The target is the bacterial molybdopterin synthase sulfur carrier subunit: MEIEVKLFATLRDYLPKGSSRFSCKMKVDGSTRVQDILSRLKIPEEMPKIILVNGVHGKKDQLLKEGDVLSIFPPVAGG

The starting binder is an antibody Fv: VH: QITLKESGPTLVKPTQTLTLTCTFSGFLLGSIDSQDSWIRQPPGKALEWLASIVDSDAEFYNPSLKSRLTVTKDTSKNQVVLTMTNMDPVDTATYYCARFDDDYNDYWGQGTLVTVSS VL: DIQMTQSPSSLSTSVGDRVTITCRASQDIRYYLAWYQQKPGKAPKLLIYDATSLQSGVASRFSGSGSGTDFTFTISSLQPEDVATYFCQQDYEIQLTFGQGTKLEIK

Here is the predicted structure of the unmutated complex.
């Protein structure tokens, strides 16, 4: 199974080598959760972030399936 | 070929609400995700970021203006819309929409000058 | 937010001269910096992305260097068509911030 992962702003630092500007594809299995992807990319668990799965707010324990789009943003720009 | 065009009023009175529309041509908004932004430039001054829609659903606003701004995406019309309440003469500027895509392409509209005066 | 301080604010020089413009970020932005050219009445045009990468279709006399907090934009040999305002922009954060611009003129 394969998903698309999109990382924006400062989170782009966690994209694997050879990724597009904001995105990469990652292989998953039937037991893979959002938090497993965060761990594989080495994104700190305590870092404030907004998580969307297929455009809808997602949870860290949410299971991922074939063709899912996982988008992650920092919570606030500036200020 | 992708192009962006800003549309809306060019003259607004103080306290009125400004609504600006960015229309995309040569590309469907719902088909590729990107960062779509509204940016303004007061005459003779630096560009100032106002708001962005990222990945079609996440909205981000300049903290100093957040209470006055709303950005929405209407994929059926291929448009991104900015609403800014309680306009003041200090808000007189050229307003741009811009798209920053996954392939390192930047697209900017030509900009629209909005004058706020009595 | 990340403040971008650009220098000089204006520059007047001769055709064929080397032009250098600097941009300093208030914090480490790694290489997430772009350089734009803006001519009067026109939209900004991207010249350099990711600090050093030349955008497709942009003349090779334009270049960028630097990382972290200190960035430099160079025109190796100024041409008459390069009269414009140049500014840097960081996209390290979603809140984009811009240098105040450098107005470039020919003597």

Residues are numbered sequentially along each chain, not by an antibody scheme. The site on the target combines a nonpolar patch (F8, A9, F22, F73 and P74) with the charged residues K6, R12, D13 and R21. The heavy chain meets K6, F8, F73 and the stretch from R21 to S23, while the light chain covers the helical residues T10, R12 and D13. All structures and binding outcomes here come from computation, not measurement.

Each design is compared with the baseline, the best design so far.

## Design 1: heavy-chain D55W and D102Y

Heavy-chain D55 forms a salt bridge with target K6 and rests against F8, while heavy-chain D102 hydrogen-bonds to target R21, F22 and S23. With both made aromatic, the design underperforms badly in silico. No reliable pose emerges. Lost polar contacts and added bulk are plausible causes, but the two swaps cannot be separated.

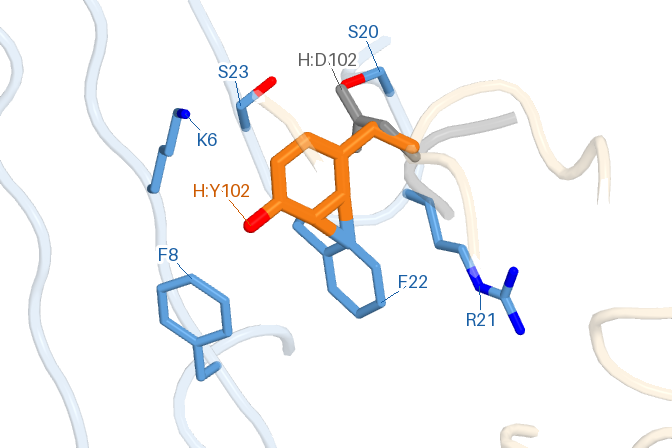
Heavy-chain D102Y near target R21, F22 and S23, with the old side chain gray, the new one orange and target residues blue. These views use one predicted model apiece and draw its polar contacts as dashes; some don't hold up in repeat predictions, and the text doesn't count them.

## Design 2: light-chain D91G

Light-chain D91, in CDR-L3, forms salt bridges with target R12 and R21. Removing its side chain is computed to be unfavorable. The binding geometry becomes uncertain, probably because glycine leaves both arginines short of an acidic partner.

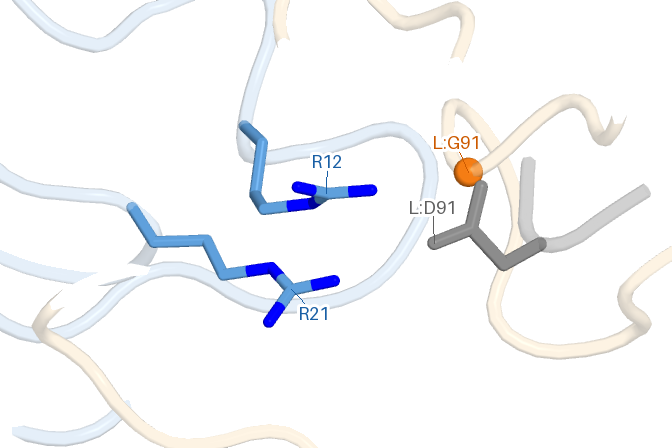
Light-chain D91G with target R12 and R21.

## Design 3: light-chain R30Y

Light-chain R30 lies against target D13 and pairs with its charge. With tyrosine there, the modelled interface deteriorates sharply. No dependable pose remains to inspect, but a neutral ring cannot form a salt bridge, which may explain the loss.

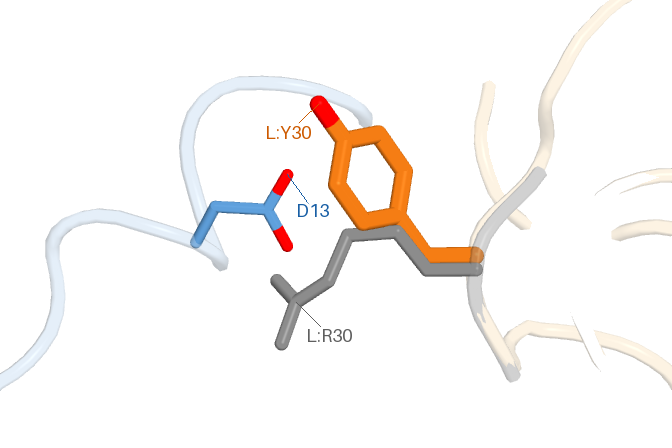
Light-chain R30Y with target D13.

## Design 4: heavy-chain D101E and Y104M

Both CDR-H3 residues engage target R21, D101 through a backbone hydrogen bond and Y104 through packing. The pair of swaps is computed to be strongly unfavorable. The antibody cannot be placed with confidence. Either the longer acid or the missing ring could disturb the fit around the arginine.

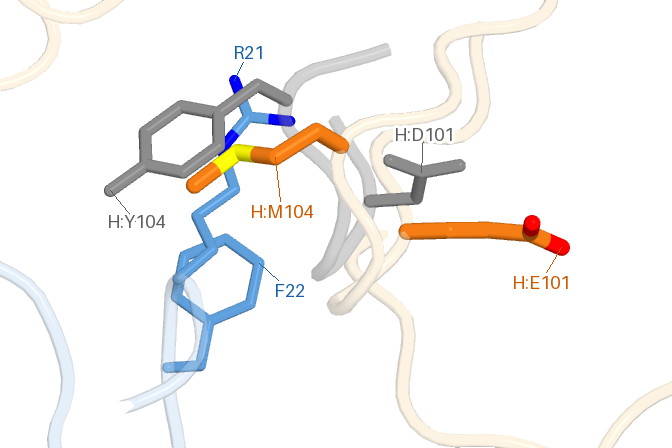
Heavy-chain D101E and Y104M with target R21 and F22.

## Design 5: heavy-chain V54T

Heavy-chain V54, in CDR-H2, sits against target F8 and F73. Threonine performs about equally in silico, so the baseline stays. Similar in shape to valine, it keeps both contacts. Elsewhere, heavy-chain S56 gains a hydrogen bond to target S71, while light-chain D91 loses its bridge to target R21 and light-chain I94 leaves target A9. These shifts may cancel out.

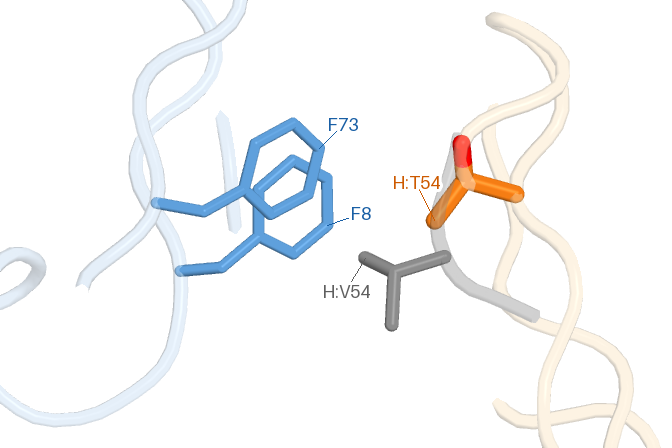
Heavy-chain V54T with target F8 and F73.

## Design 6: light-chain R30Y and I94V

Light-chain R30 pairs with target D13, and light-chain I94 touches target A9 and P74. This design underperforms by a wide margin in silico and yields no trustworthy pose. R30Y was already very costly alone, so we learn little about shortening I94.

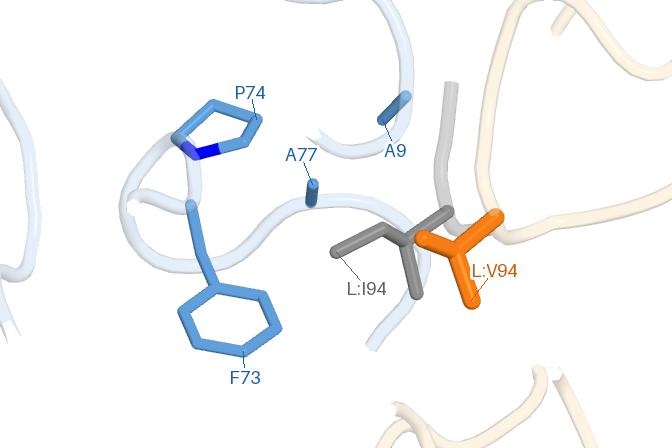
Light-chain I94V with target A9, F73, P74 and A77.

## Design 7: heavy-chain D55E and light-chain D91T

Heavy-chain D55 bridges to target K6, and light-chain D91 to target R12 and R21. One swap lengthens an acid and the other removes one. The modelled interface deteriorates, leaving the pose unresolved. Lost charge at light-chain 91 would fit Design 2, though D55E may contribute.

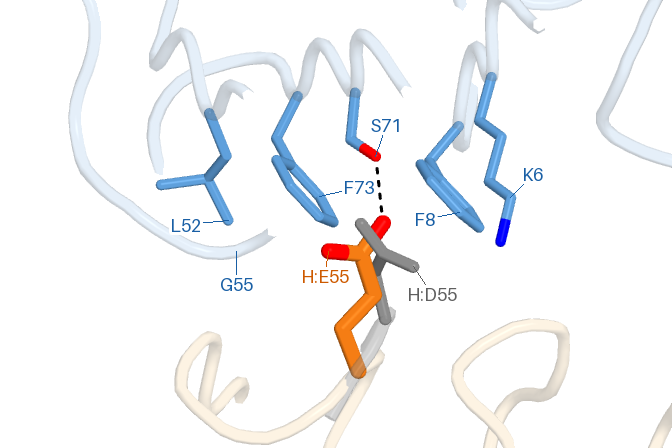
Heavy-chain D55E with target K6, F8, S71 and F73.

## Design 8: heavy-chain D33V

Heavy-chain D33, in CDR-H1, lies against target K6 and forms a salt bridge with it. Valine is computed to be highly favorable, and this design becomes the baseline.

V33 still touches target K6 and adds F8 and F22, while heavy-chain Q35 also comes against target F22. The likely lesson is that a salt bridge can disguise a mostly nonpolar setting. A carboxylate is costly to strip of water beside two phenyl rings, whereas valine suits both the rings and the hydrocarbon stem of lysine.

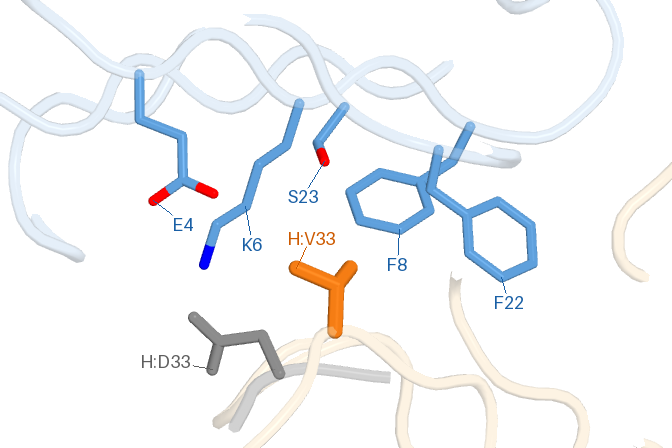
Heavy-chain D33V with target K6, F8 and F22.

## Design 9: heavy-chain V33Y and light-chain D91Y

Heavy-chain V33 nestles among target K6, F8 and F22, and light-chain D91 pairs with target R12 and R21. With tyrosine at both positions, the design underperforms severely in silico. No credible pose is found. Another loss of the light-chain acid probably hurts, and either ring might also cause crowding.

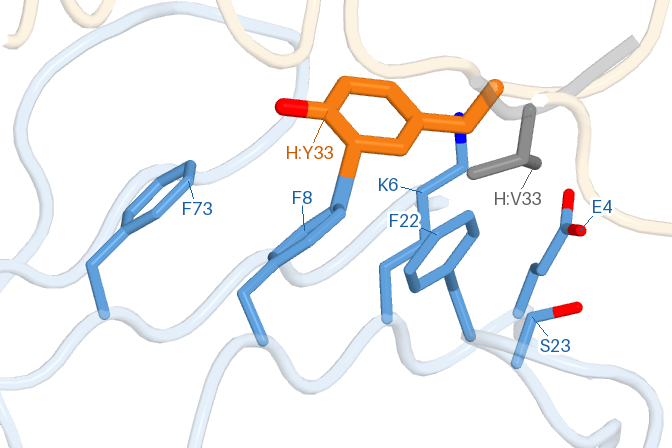
Heavy-chain V33Y with target K6, F8, F22 and F73.

## Design 10: light-chain Y92K and E93S

Light-chain Y92 rests on target T10, their backbones hydrogen-bonded, while light-chain E93 only grazes target A9. The swaps are computed to be unfavorable. K92 keeps both interactions with T10, and S93 brushes target G78 and G79, so the contacts do not explain the decline.

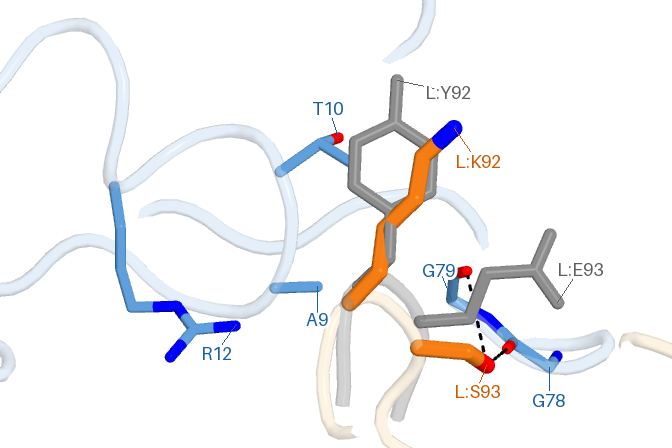
Light-chain Y92K and E93S with target A9, T10, G78 and G79.

## Design 11: heavy-chain Q35M and S56E

Heavy-chain Q35 touches target F22, whereas heavy-chain S56 has no consistent partner. The design outperforms the baseline in silico, and both swaps carry forward.

M35 now meets target F8, and E56 makes no lasting contact. Packing is gained at target S20, F73 and V76, while heavy-chain D55 and D102 lose some. Methionine may suit the aromatic patch better than a polar amide, but neither swap is tested alone.

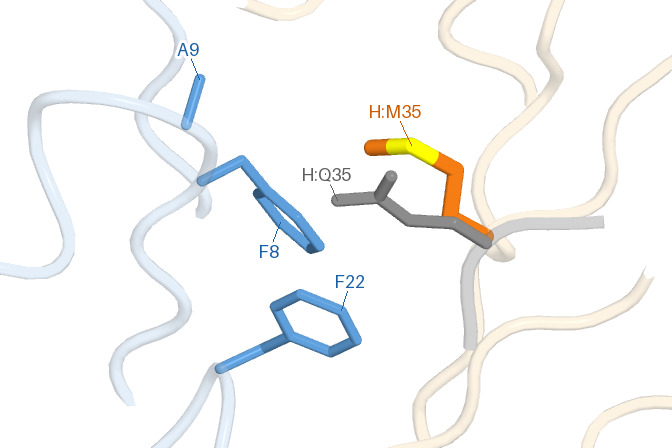
Heavy-chain Q35M with target F8, A9 and F22.

## Design 12: heavy-chain V54T and light-chain E93T

Heavy-chain V54 contacts target F8 and F73, and light-chain E93 skims target A9. With threonine at both positions, the modelled interface improves, giving a new baseline.

T54 keeps only F73, and T93 lightly touches target A9 and T10. New hydrogen bonds link heavy-chain E56 to the backbone of target G55, and light-chain Y92 to target D13, so the benefit may be indirect. V54T was neutral in Design 5, but its neighbors have since changed, so E93T cannot take sole credit.

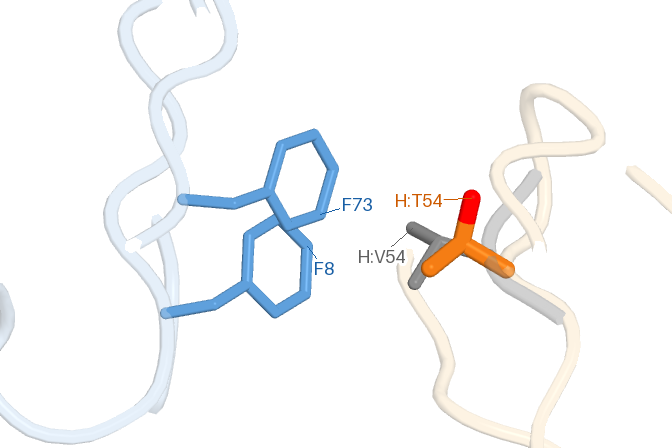
Heavy-chain V54T beside target F8 and F73.

## Design 13: heavy-chain E56T and Y104D

In this baseline, heavy-chain E56 bridges to target K6 and hydrogen-bonds to target G55 and S71. Heavy-chain Y104 lies against target R21. The design underperforms in silico. Both replacements hardly reach those partners, suggesting that the shorter side chains give up useful contacts at one or both positions.

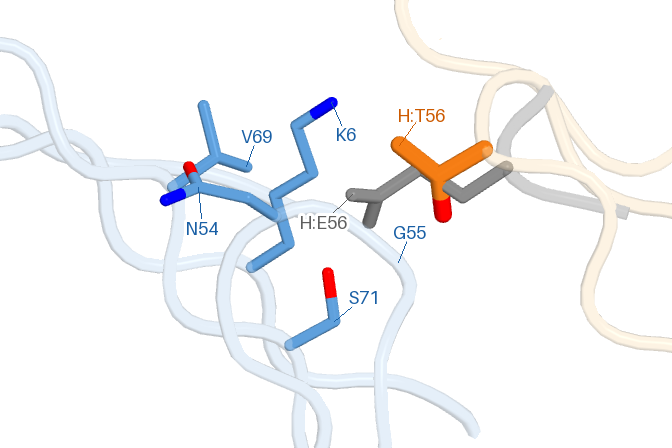
Heavy-chain E56T with target K6, G55 and S71.

## Design 14: heavy-chain D102W and light-chain Y92L

Heavy-chain D102 hydrogen-bonds along target R21 to S23, and light-chain Y92 engages target T10 and D13. The modelled interface deteriorates greatly, with no reliable pose. As in Design 1, a large ring replaces a compact hydrogen-bond acceptor at heavy-chain 102. That is a likely cause, though neither design isolates it.

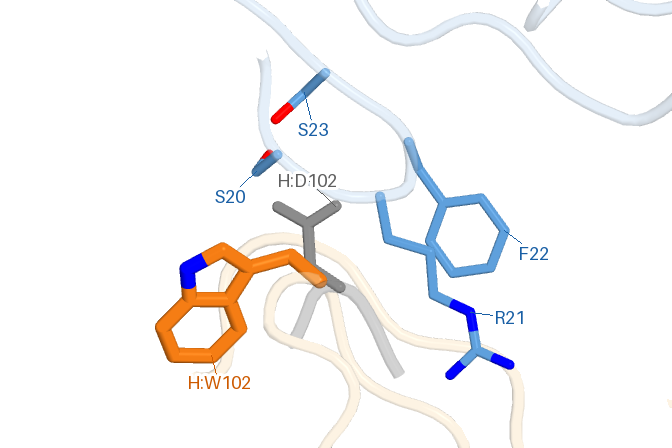
Heavy-chain D102W with target S20, R21, F22 and S23.

## Design 15: heavy-chain F60E

Heavy-chain F60 presses against target F73 and V76. Glutamate is computed to be very unfavorable. It still touches both, although heavy-chain T54 shifts from target F73 to F8 and light-chain Y92 loses its bond to target D13. The probable problem is a charge against a nonpolar surface: the same neighbors can be contacted with much poorer chemistry.

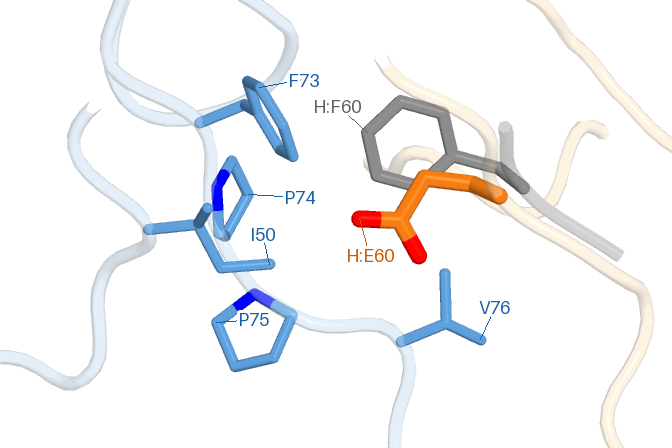
Heavy-chain F60E with target I50, F73 and V76.

## Design 16: heavy-chain V33I and light-chain Y92H

Heavy-chain V33 touches target K6, F8 and F22, while light-chain Y92 meets target T10 and D13. The modelled interface is about as good after the swaps, and neither is kept. I33 retains K6 and F22 but not F8, and H92 preserves both hydrogen bonds. Each replacement seems to conserve the chemistry that matters.

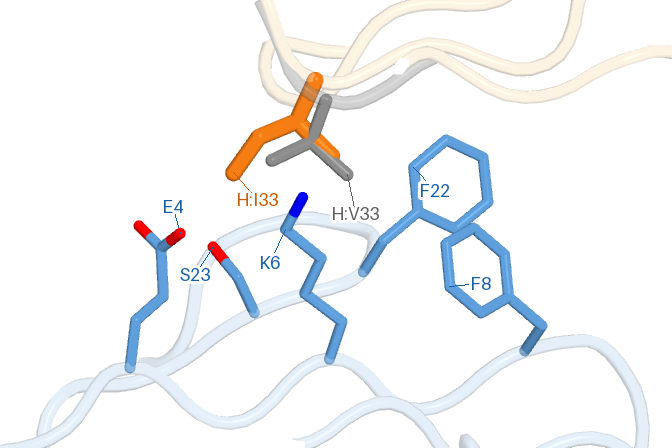
Heavy-chain V33I with target K6, F8 and F22.

## Design 17: heavy-chain I32T and Y104P

Heavy-chain I32 has no stable contact with the target, and heavy-chain Y104 leans on target R21. The design underperforms in silico. T32 remains uninvolved, and P104 scarcely reaches R21. Losing the ring is a plausible cause, consistent with Designs 4 and 13, although either swap could also reshape its loop.

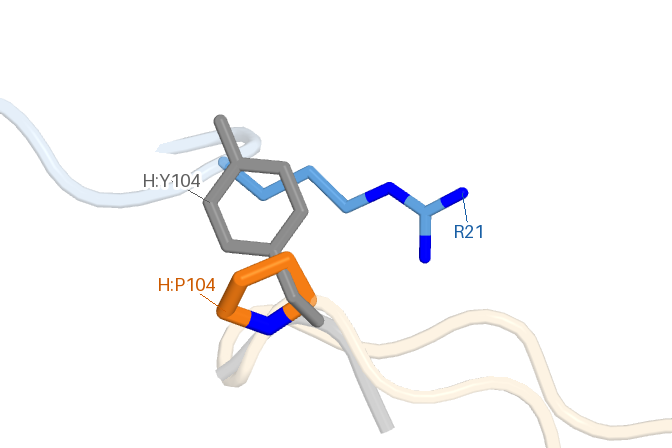
Heavy-chain Y104P with target R21.

## What this target wants

The best design overall is Design 12, which far outperforms the start in silico. It carries heavy-chain D33V, Q35M, V54T and S56E, plus light-chain E93T.

Its sequence is: VH: QITLKESGPTLVKPTQTLTLTCTFSGFLLGSIVSMDSWIRQPPGKALEWLASITDEDAEFYNPSLKSRLTVTKDTSKNQVVLTMTNMDPVDTATYYCARFDDDYNDYWGQGTLVTVSS VL: DIQMTQSPSSLSTSVGDRVTITCRASQDIRYYLAWYQQKPGKAPKLLIYDATSLQSGVASRFSGSGSGTDFTFTISSLQPEDVATYFCQQDYTIQLTFGQGTKLEIK

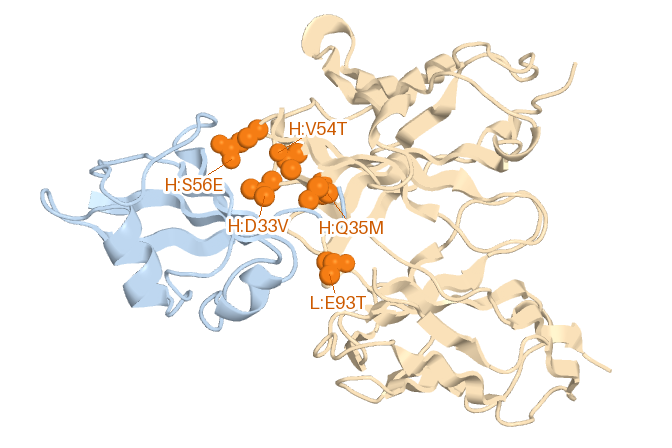
The final complex, with the target pale blue, the binder pale orange and side chains that differ from the start as orange spheres.

Against target F8, F22, F73 and V76, the predictions favor nonpolar side chains. The clearest cases are a compact branched residue at heavy-chain 33 and phenylalanine at heavy-chain 60. Heavy-chain M35 fits the pattern, and heavy-chain 54 accepts valine or threonine.

Around that patch, they favor complementary charges, especially light-chain D91 for target R12 and R21, and light-chain R30 for target D13. Paired swaps give less direct support for heavy-chain D55 and E56 beside target K6, heavy-chain D102 along target R21 to S23, and heavy-chain Y104 against target R21. Light-chain 92 appears to suit a hydrogen-bonding ring such as tyrosine or histidine.

The predictions argue against putting acids on the aromatic patch, removing the light-chain salt bridges, and replacing small, well-connected aspartates with bulky rings.